Student: The target is a phage tail tube protein from Chitinophaga, possibly just one domain of it: MAKLKANDVGLFLNTGTTAVPVWKVLACLTATDIDLAVEELNGDSKCGIDREAGDVTWTGSFEGFFKLDPTSTEVSGENLLEIAQAKTKKEWKISNSDDSYYRAFTAYISSYNESAPYNEFVTFSGELNVSGTVATAPTP

The starting design is this minibinder: SRMVLLTVRQRMRAPGASPDDPAGGFRLTMTRTFVMPAPSEEERKSPAVRERLVRELARNFERYLGLSPEDARELAEEAIDLIYEVLANN

Structure prediction before any mutation:
Amino acid sequence: MAKLKANDVGLFLNTGTTAVPVWKVLACLTATDIDLAVEELNGDSKCGIDREAGDVTWTGSFEGFFKLDPTSTEVSGENLLEIAQAKTKKEWKISNSDDSYYRAFTAYISSYNESAPYNEFVTFSGELNVSGTVATAPTP
Amino acid sequence: SRMVLLTVRQRMRAPGASPDDPAGGFRLTMTRTFVMPAPSEEERKSPAVRERLVRELARNFERYLGLSPEDARELAEEAIDLIYEVLANN
Repeated sequence: MAKLKANDVGLFLNTGTTAVPVWKVLACLTATDIDLAVEELNGDSKCGIDREAGDVTWTGSFEGFFKLDPTSTEVSGENLLEIAQAKTKKEWKISNSDDSYYRAFTAYISSYNESAPYNEFVTFSGELNVSGTVATAPTP
Repeated sequence: SRMVLLTVRQRMRAPGASPDDPAGGFRLTMTRTFVMPAPSEEERKSPAVRERLVRELARNFERYLGLSPEDARELAEEAIDLIYEVLANN
């Protein structure tokens, strides 16, 4: 099993524009596991969508908890719900403080669910539809 | 024609989080799938074919997972070994 280096990084969502970004933190992250799975595909399929050589797909999922009253630098549940309802492509990044580790991608939230509040916490989960490649350095 | 589906899942989580601590939990899973032609039994005997497949897959891992060249190659070698194992077992 290959592992990436463990780094203290933040997951950030750009709530501003590309030209004037406003990065808010959703989570502090560490411990990265990469799992591989391989399956053989039958040649001709008549039961559904055929896959072709070279096809690449990319999806994401997230789940977590937040308090009802986040700080101004944290992503709120209201931010996530609004973005999910609008199907707005947003810039996301995972980076440390000096950008020596930097991974950025564009995605919109394709599904989103949150619980009713319980004891000041809301559980949330969602799926990301991710597009394009991963940028490994900030834009100029 | 025979093809393989390679699925790569990258999981990240909040540091120090406990499954039983709702205040500290956060998980992010990114899943990428790659479809490629299955190398034949004869091709799998060739070190040159293996090297080509590893290099091609490592480039994809750099582009779509954002891995360093060294990490991308290491993961690509693991992926090719797993592909060969799956194809040998049918």

All structures and binding effects here are computed predictions, and none has been measured.

What does the binder mutation R32L do?

Tutor: It ranks better than the start and becomes the current lead. Position 32, in the binder's second strand, lies against the target's W58 as either arginine or leucine. Leucine probably suits that aromatic surface because it covers the ring without bringing a charge along.

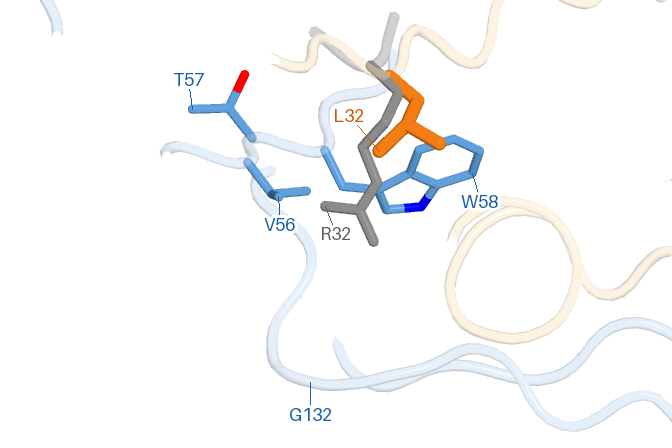
R32L near the target's V56, T57 and W58, with the old side chain gray, the new one orange and target residues blue. Only one of the repeated predictions is pictured each time, with dashes for its possible hydrogen bonds; a bond that most other predictions lack is treated as absent in the text.

Student: With L32 carried forward, what about A14F?

Tutor: Computed binding goes down. In this binder loop, alanine only grazes the target's C28 and L29, while phenylalanine presses against them and reaches L11 and A27. However, the binder's R11 loses a backbone hydrogen bond and M12 loses some packing. Despite new contacts nearby, the ring may unsettle the end of the first strand.

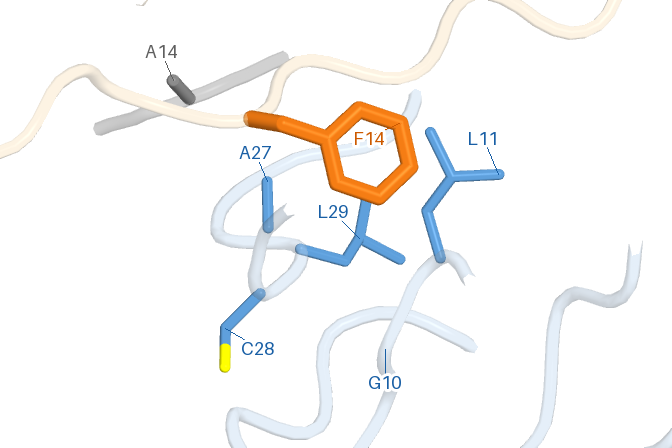
A14F with the target's L11, A27, C28 and L29.

Student: How does A23V fare?

Tutor: It ranks about the same, so the lead stays. Alanine and valine both rest on the target's F121 from a binder loop, and the extra bulk seems to add little.

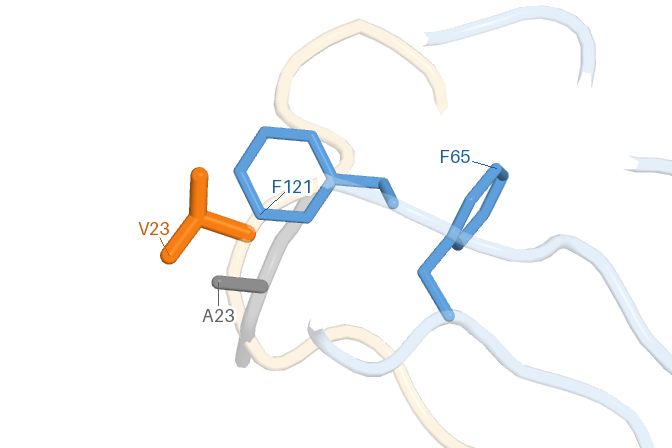
A23V beside the target's F65 and F121.

Student: And R11W, in the binder's first strand?

Tutor: That mutant ranks worse. Arginine forms salt bridges with the target's D33 and D35. Tryptophan keeps the backbone hydrogen bonds to the target's T32 and D33 and leans on D33, but cannot pair with a negative charge. This acidic patch appears to prefer a positive partner.

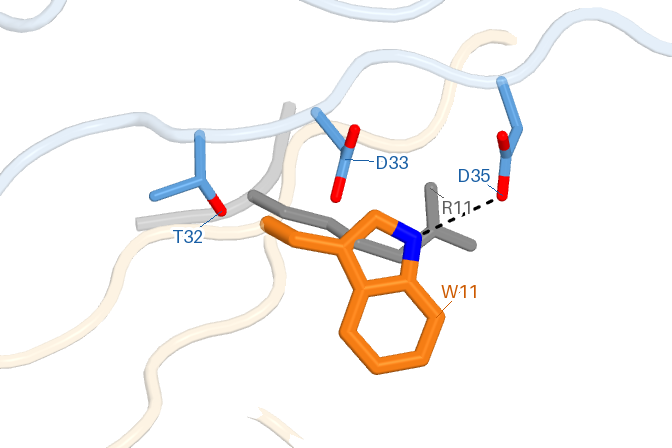
R11W with the target's T32, D33 and D35.

Student: Back at position 32, what does L32F give?

Tutor: Computed binding is essentially unchanged, and leucine stays. Phenylalanine still sits on the target's W58 and also reaches V56. Together with R32L, this suggests that being hydrophobic matters more here than exact size.

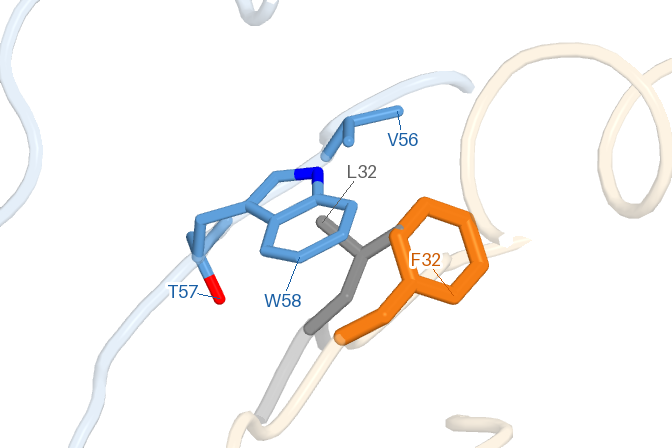
L32F beside the target's V56, T57 and W58.

Student: What happens with P37E?

Tutor: The ranking hardly moves, so proline is kept. It rests against the target's A53 from the binder's second strand, whereas glutamate only brushes that residue. The contact is probably a minor one.

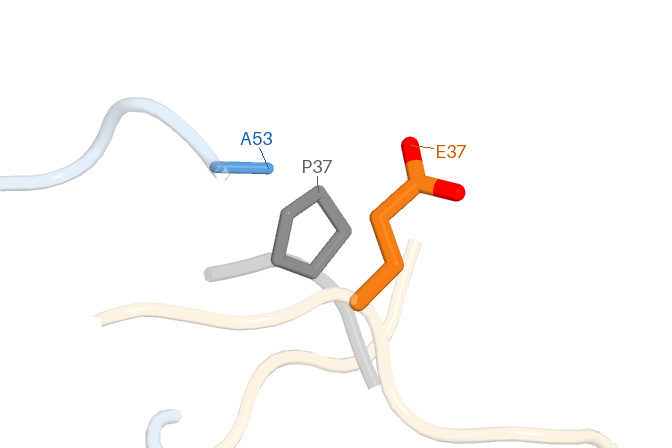
P37E next to the target's A53.

Student: How about F26L?

Tutor: Computed binding drops. From a binder loop, phenylalanine reaches into a hydrophobic patch formed by the target's L11, L26, A27, L29, F62 and F124. Leucine holds on to A27, L29 and F124 but loses the rest, so it is likely too small to fill the site.

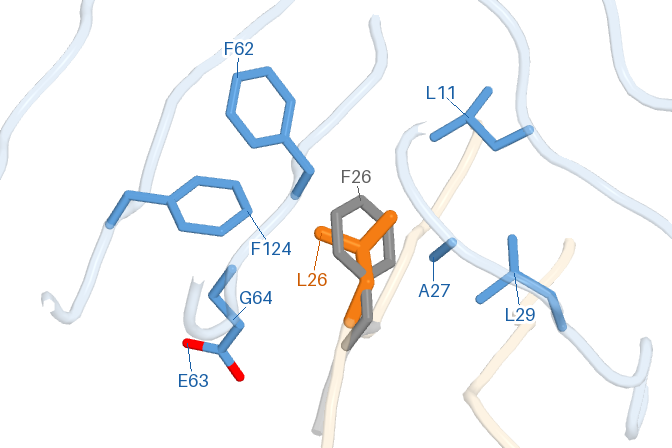
F26L among the target's L11, A27, L29, F62 and F124.

Student: What if M3L and P19D come together?

Tutor: The double mutant ranks better and is now the current lead. In the binder's first strand, L3 keeps methionine's backbone hydrogen bond to the target's L41 and its packing against L41 and A53, but no longer touches E52. Binder loop position 19 has no lasting target contact before or after.

Farther away, the binder's second helix gains hydrogen bonds, from R63 to the backbone of the target's V134 and from L65's backbone to the target's Y101. Neither mutation appears alone, so the credit cannot be assigned.

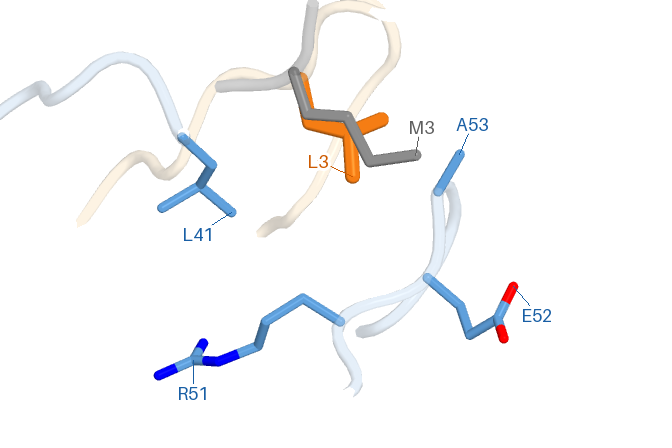
M3L with the target's L41, R51, E52 and A53.

Student: Building on L3, D19 and L32, what do V8Y and R13Y do?

Tutor: Together they rank worse. Both are in the binder's first strand. Y8 extends valine's contact with the target's L36 to I34, while Y13 keeps the backbone hydrogen bond to the target's T30 but loses arginine's packing on T32. The binder's M30 and Y64 also lose packing. The rings may disturb the fit, but either or both could be responsible.

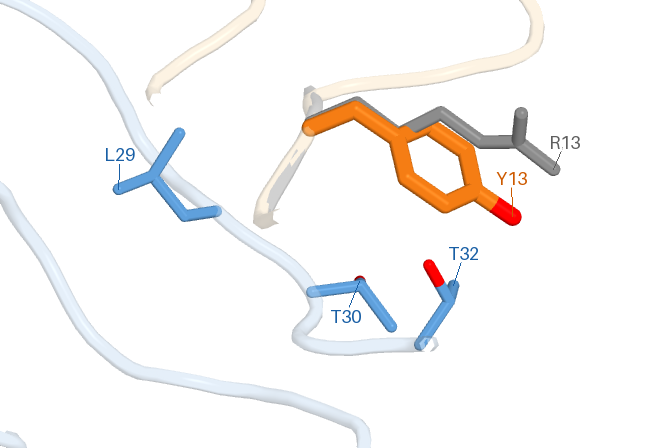
R13Y near the target's L29, T30 and T32.

Student: What is the effect of S46D?

Tutor: Computed binding goes down. Neither residue at this binder loop position stays in contact with the target. The hydrogen bonds from the binder's R63 and L65 to the target's V134 and Y101 disappear, so the effect may be indirect, though the contacts don't show how.

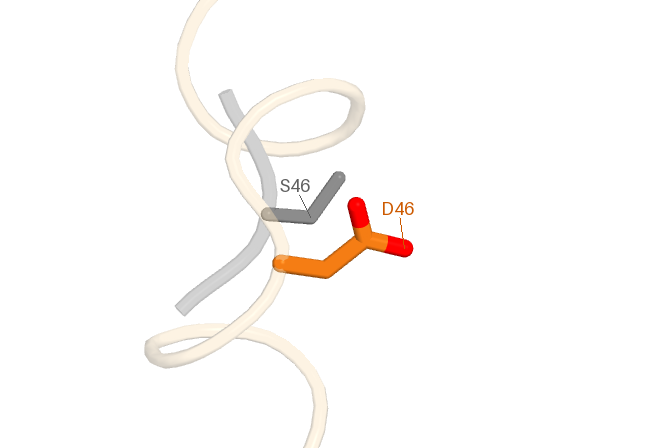
S46D, with no target residue close enough to draw.

Student: And E85S, in the binder's third helix?

Tutor: It ranks worse than the lead. Neither side chain makes steady target contact, but the binder's M30 leaves the target's I94, and R63 loses its bond to V134. Serine favors helices less than glutamate does, which is one possible cause.

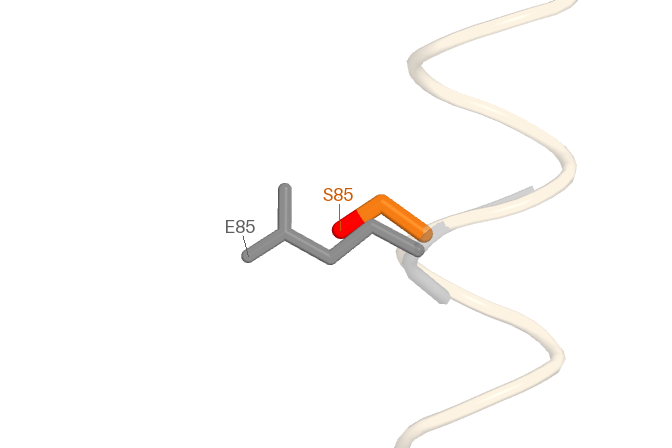
E85S, with no target residue within drawing range.

Student: Where does N60H land?

Tutor: About level with the lead, which keeps asparagine. That residue, in the binder's second helix, has no steady target contact, and histidine only skims the target's V56, apparently too lightly to matter.

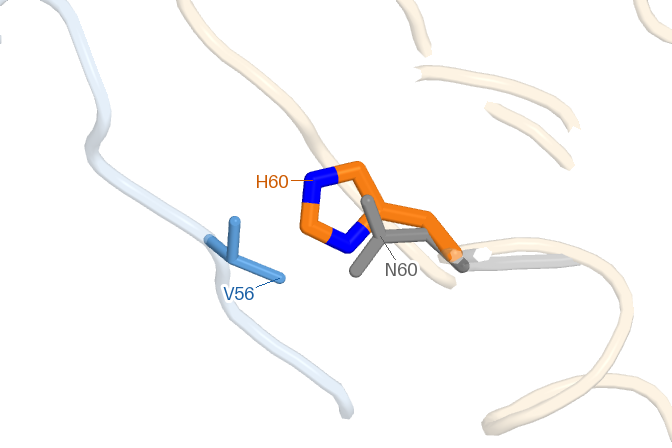
N60H near the target's V56.

Student: What about E41A combined with S46D?

Tutor: Computed binding falls. Position 41, in the binder's first helix, makes no lasting target contact in either form, and nor does 46. The same hydrogen bonds vanish as with S46D alone. That mutation could account for the drop; E41A doesn't rescue it, and its own effect is unknown.

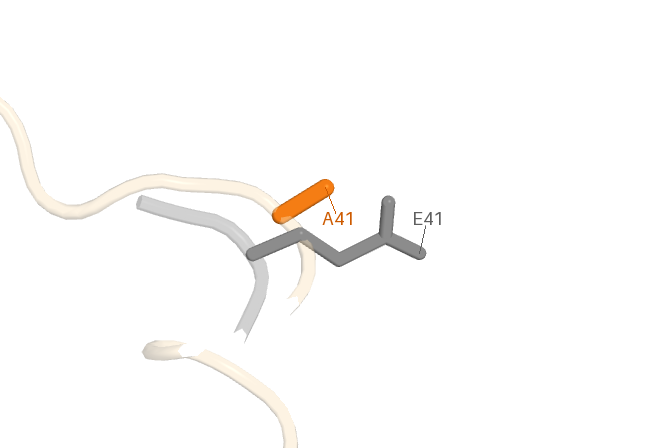
E41A, with no target residue near enough to show.

Student: How does F26Y compare?

Tutor: It ranks worse. Tyrosine's hydroxyl can form a hydrogen bond, and the residue does make one to the backbone of the target's F65. But the ring now touches the target's G64 and F65 and loses L11 and F62, as leucine did. Both results suggest that phenylalanine's reach into that hydrophobic patch is hard to replace.

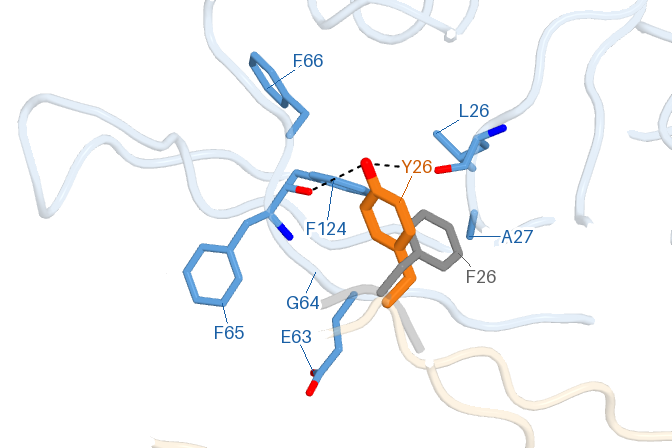
F26Y among the target's L26, A27, G64, F65 and F124.

Student: What does F34L do?

Tutor: Computed binding stays about the same, so the lead is unchanged. Both side chains cover the target's V56 from the binder's second strand, although the binder's T33 loses a hydrogen bond to T57. A ring seems unnecessary here.

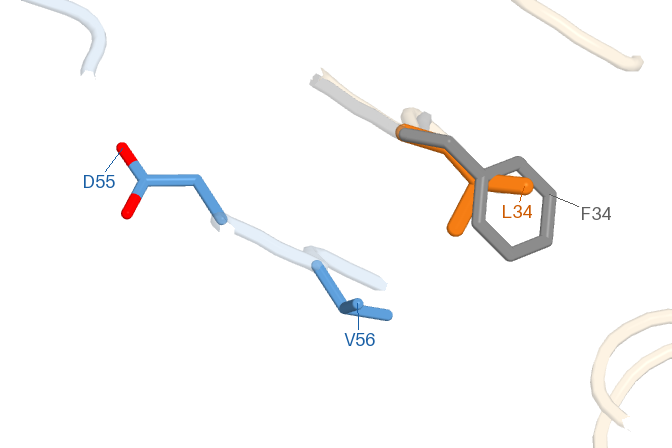
F34L beside the target's D55 and V56.

Student: And A79V?

Tutor: It ranks far worse. Alanine, in the binder's third helix, nestles against the target's L36, whereas valine makes only glancing contact with I34 and L36. The start of the binder also slips along the target: S1 replaces L3 in backbone pairing with the target's L41, and L3 replaces L5 opposite E39. The salt bridge from the binder's R2 to the target's E40 is lost. The branched side chain probably doesn't fit this tight spot.

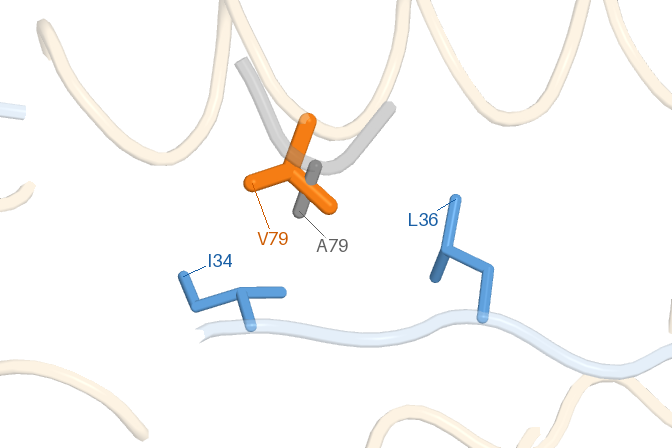
A79V near the target's I34 and L36, with the old binder overlaid on the mutant's pose.

Student: What comes of V4D?

Tutor: Computed binding goes down sharply, and the mutant has no reliably predicted placement on the target. Valine only brushes the target's V38 and E39, so lost contact hardly explains it. Aspartate is a poor strand former and would put negative charge near E39, either of which could upset the pairing of the binder's first strand.

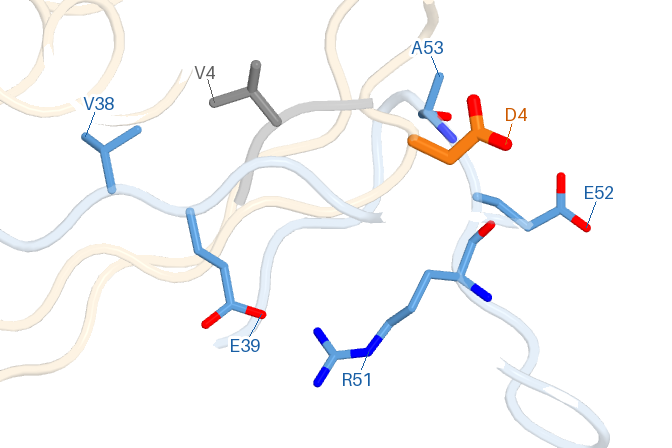
V4D overlaid on the earlier design's pose, with the target's V38, E39, R51, E52 and A53.

Student: How does R27K rank?

Tutor: About the same, and arginine stays. In the binder's second strand, lysine preserves both the backbone hydrogen bond and the salt bridge to the target's E63. Either positive side chain appears to serve.

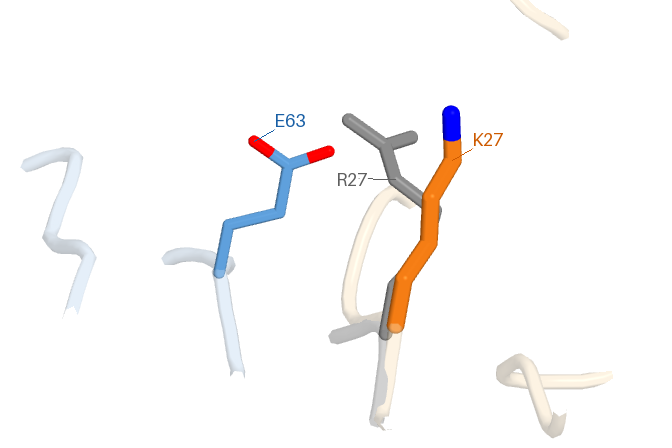
R27K next to the target's E63.

Student: Which design is best overall?

Tutor: The one carrying M3L, P19D and R32L. It ranks far better than the start, and its interface is predicted with confidence. Its sequence is: SRLVLLTVRQRMRAPGASDDDPAGGFRLTMTLTFVMPAPSEEERKSPAVRERLVRELARNFERYLGLSPEDARELAEEAIDLIYEVLANN

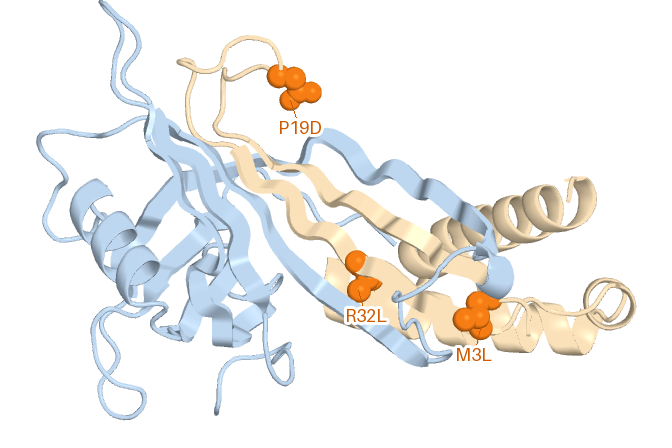
The whole final complex, with the target pale blue, the binder pale orange and side chains that differ from the start as orange spheres.

Student: So what does this target want from a binder?

Tutor: The predictions favor backbone pairing along two target strands. The binder's first strand follows the target from T30 to L41, and its second follows G54 to E63. Positive side chains suit the acidic residues along the way: binder R11 opposite the target's D35, arginine or lysine at 27 opposite E63, and R2 opposite E40, though position 2 is never varied.

For hydrophobic packing, they favor phenylalanine at binder position 26 against the target's L11, F62 and F124, leucine or phenylalanine at 32 on W58 and at 34 on V56, and a small alanine at 79 against L36. The binder's L82, I83 and V86, also unvaried, cover the target's V38. L3 and D19 are supported only as a pair.

The predictions argue most strongly against aspartate at binder position 4 and valine at 79. They also disfavor leucine or tyrosine at 26, tryptophan at 11, phenylalanine at 14, and tyrosines at 8 and 13 together. Extra contact does not guarantee better computed binding, and even mutations away from the target, such as S46D and E85S, can lower it.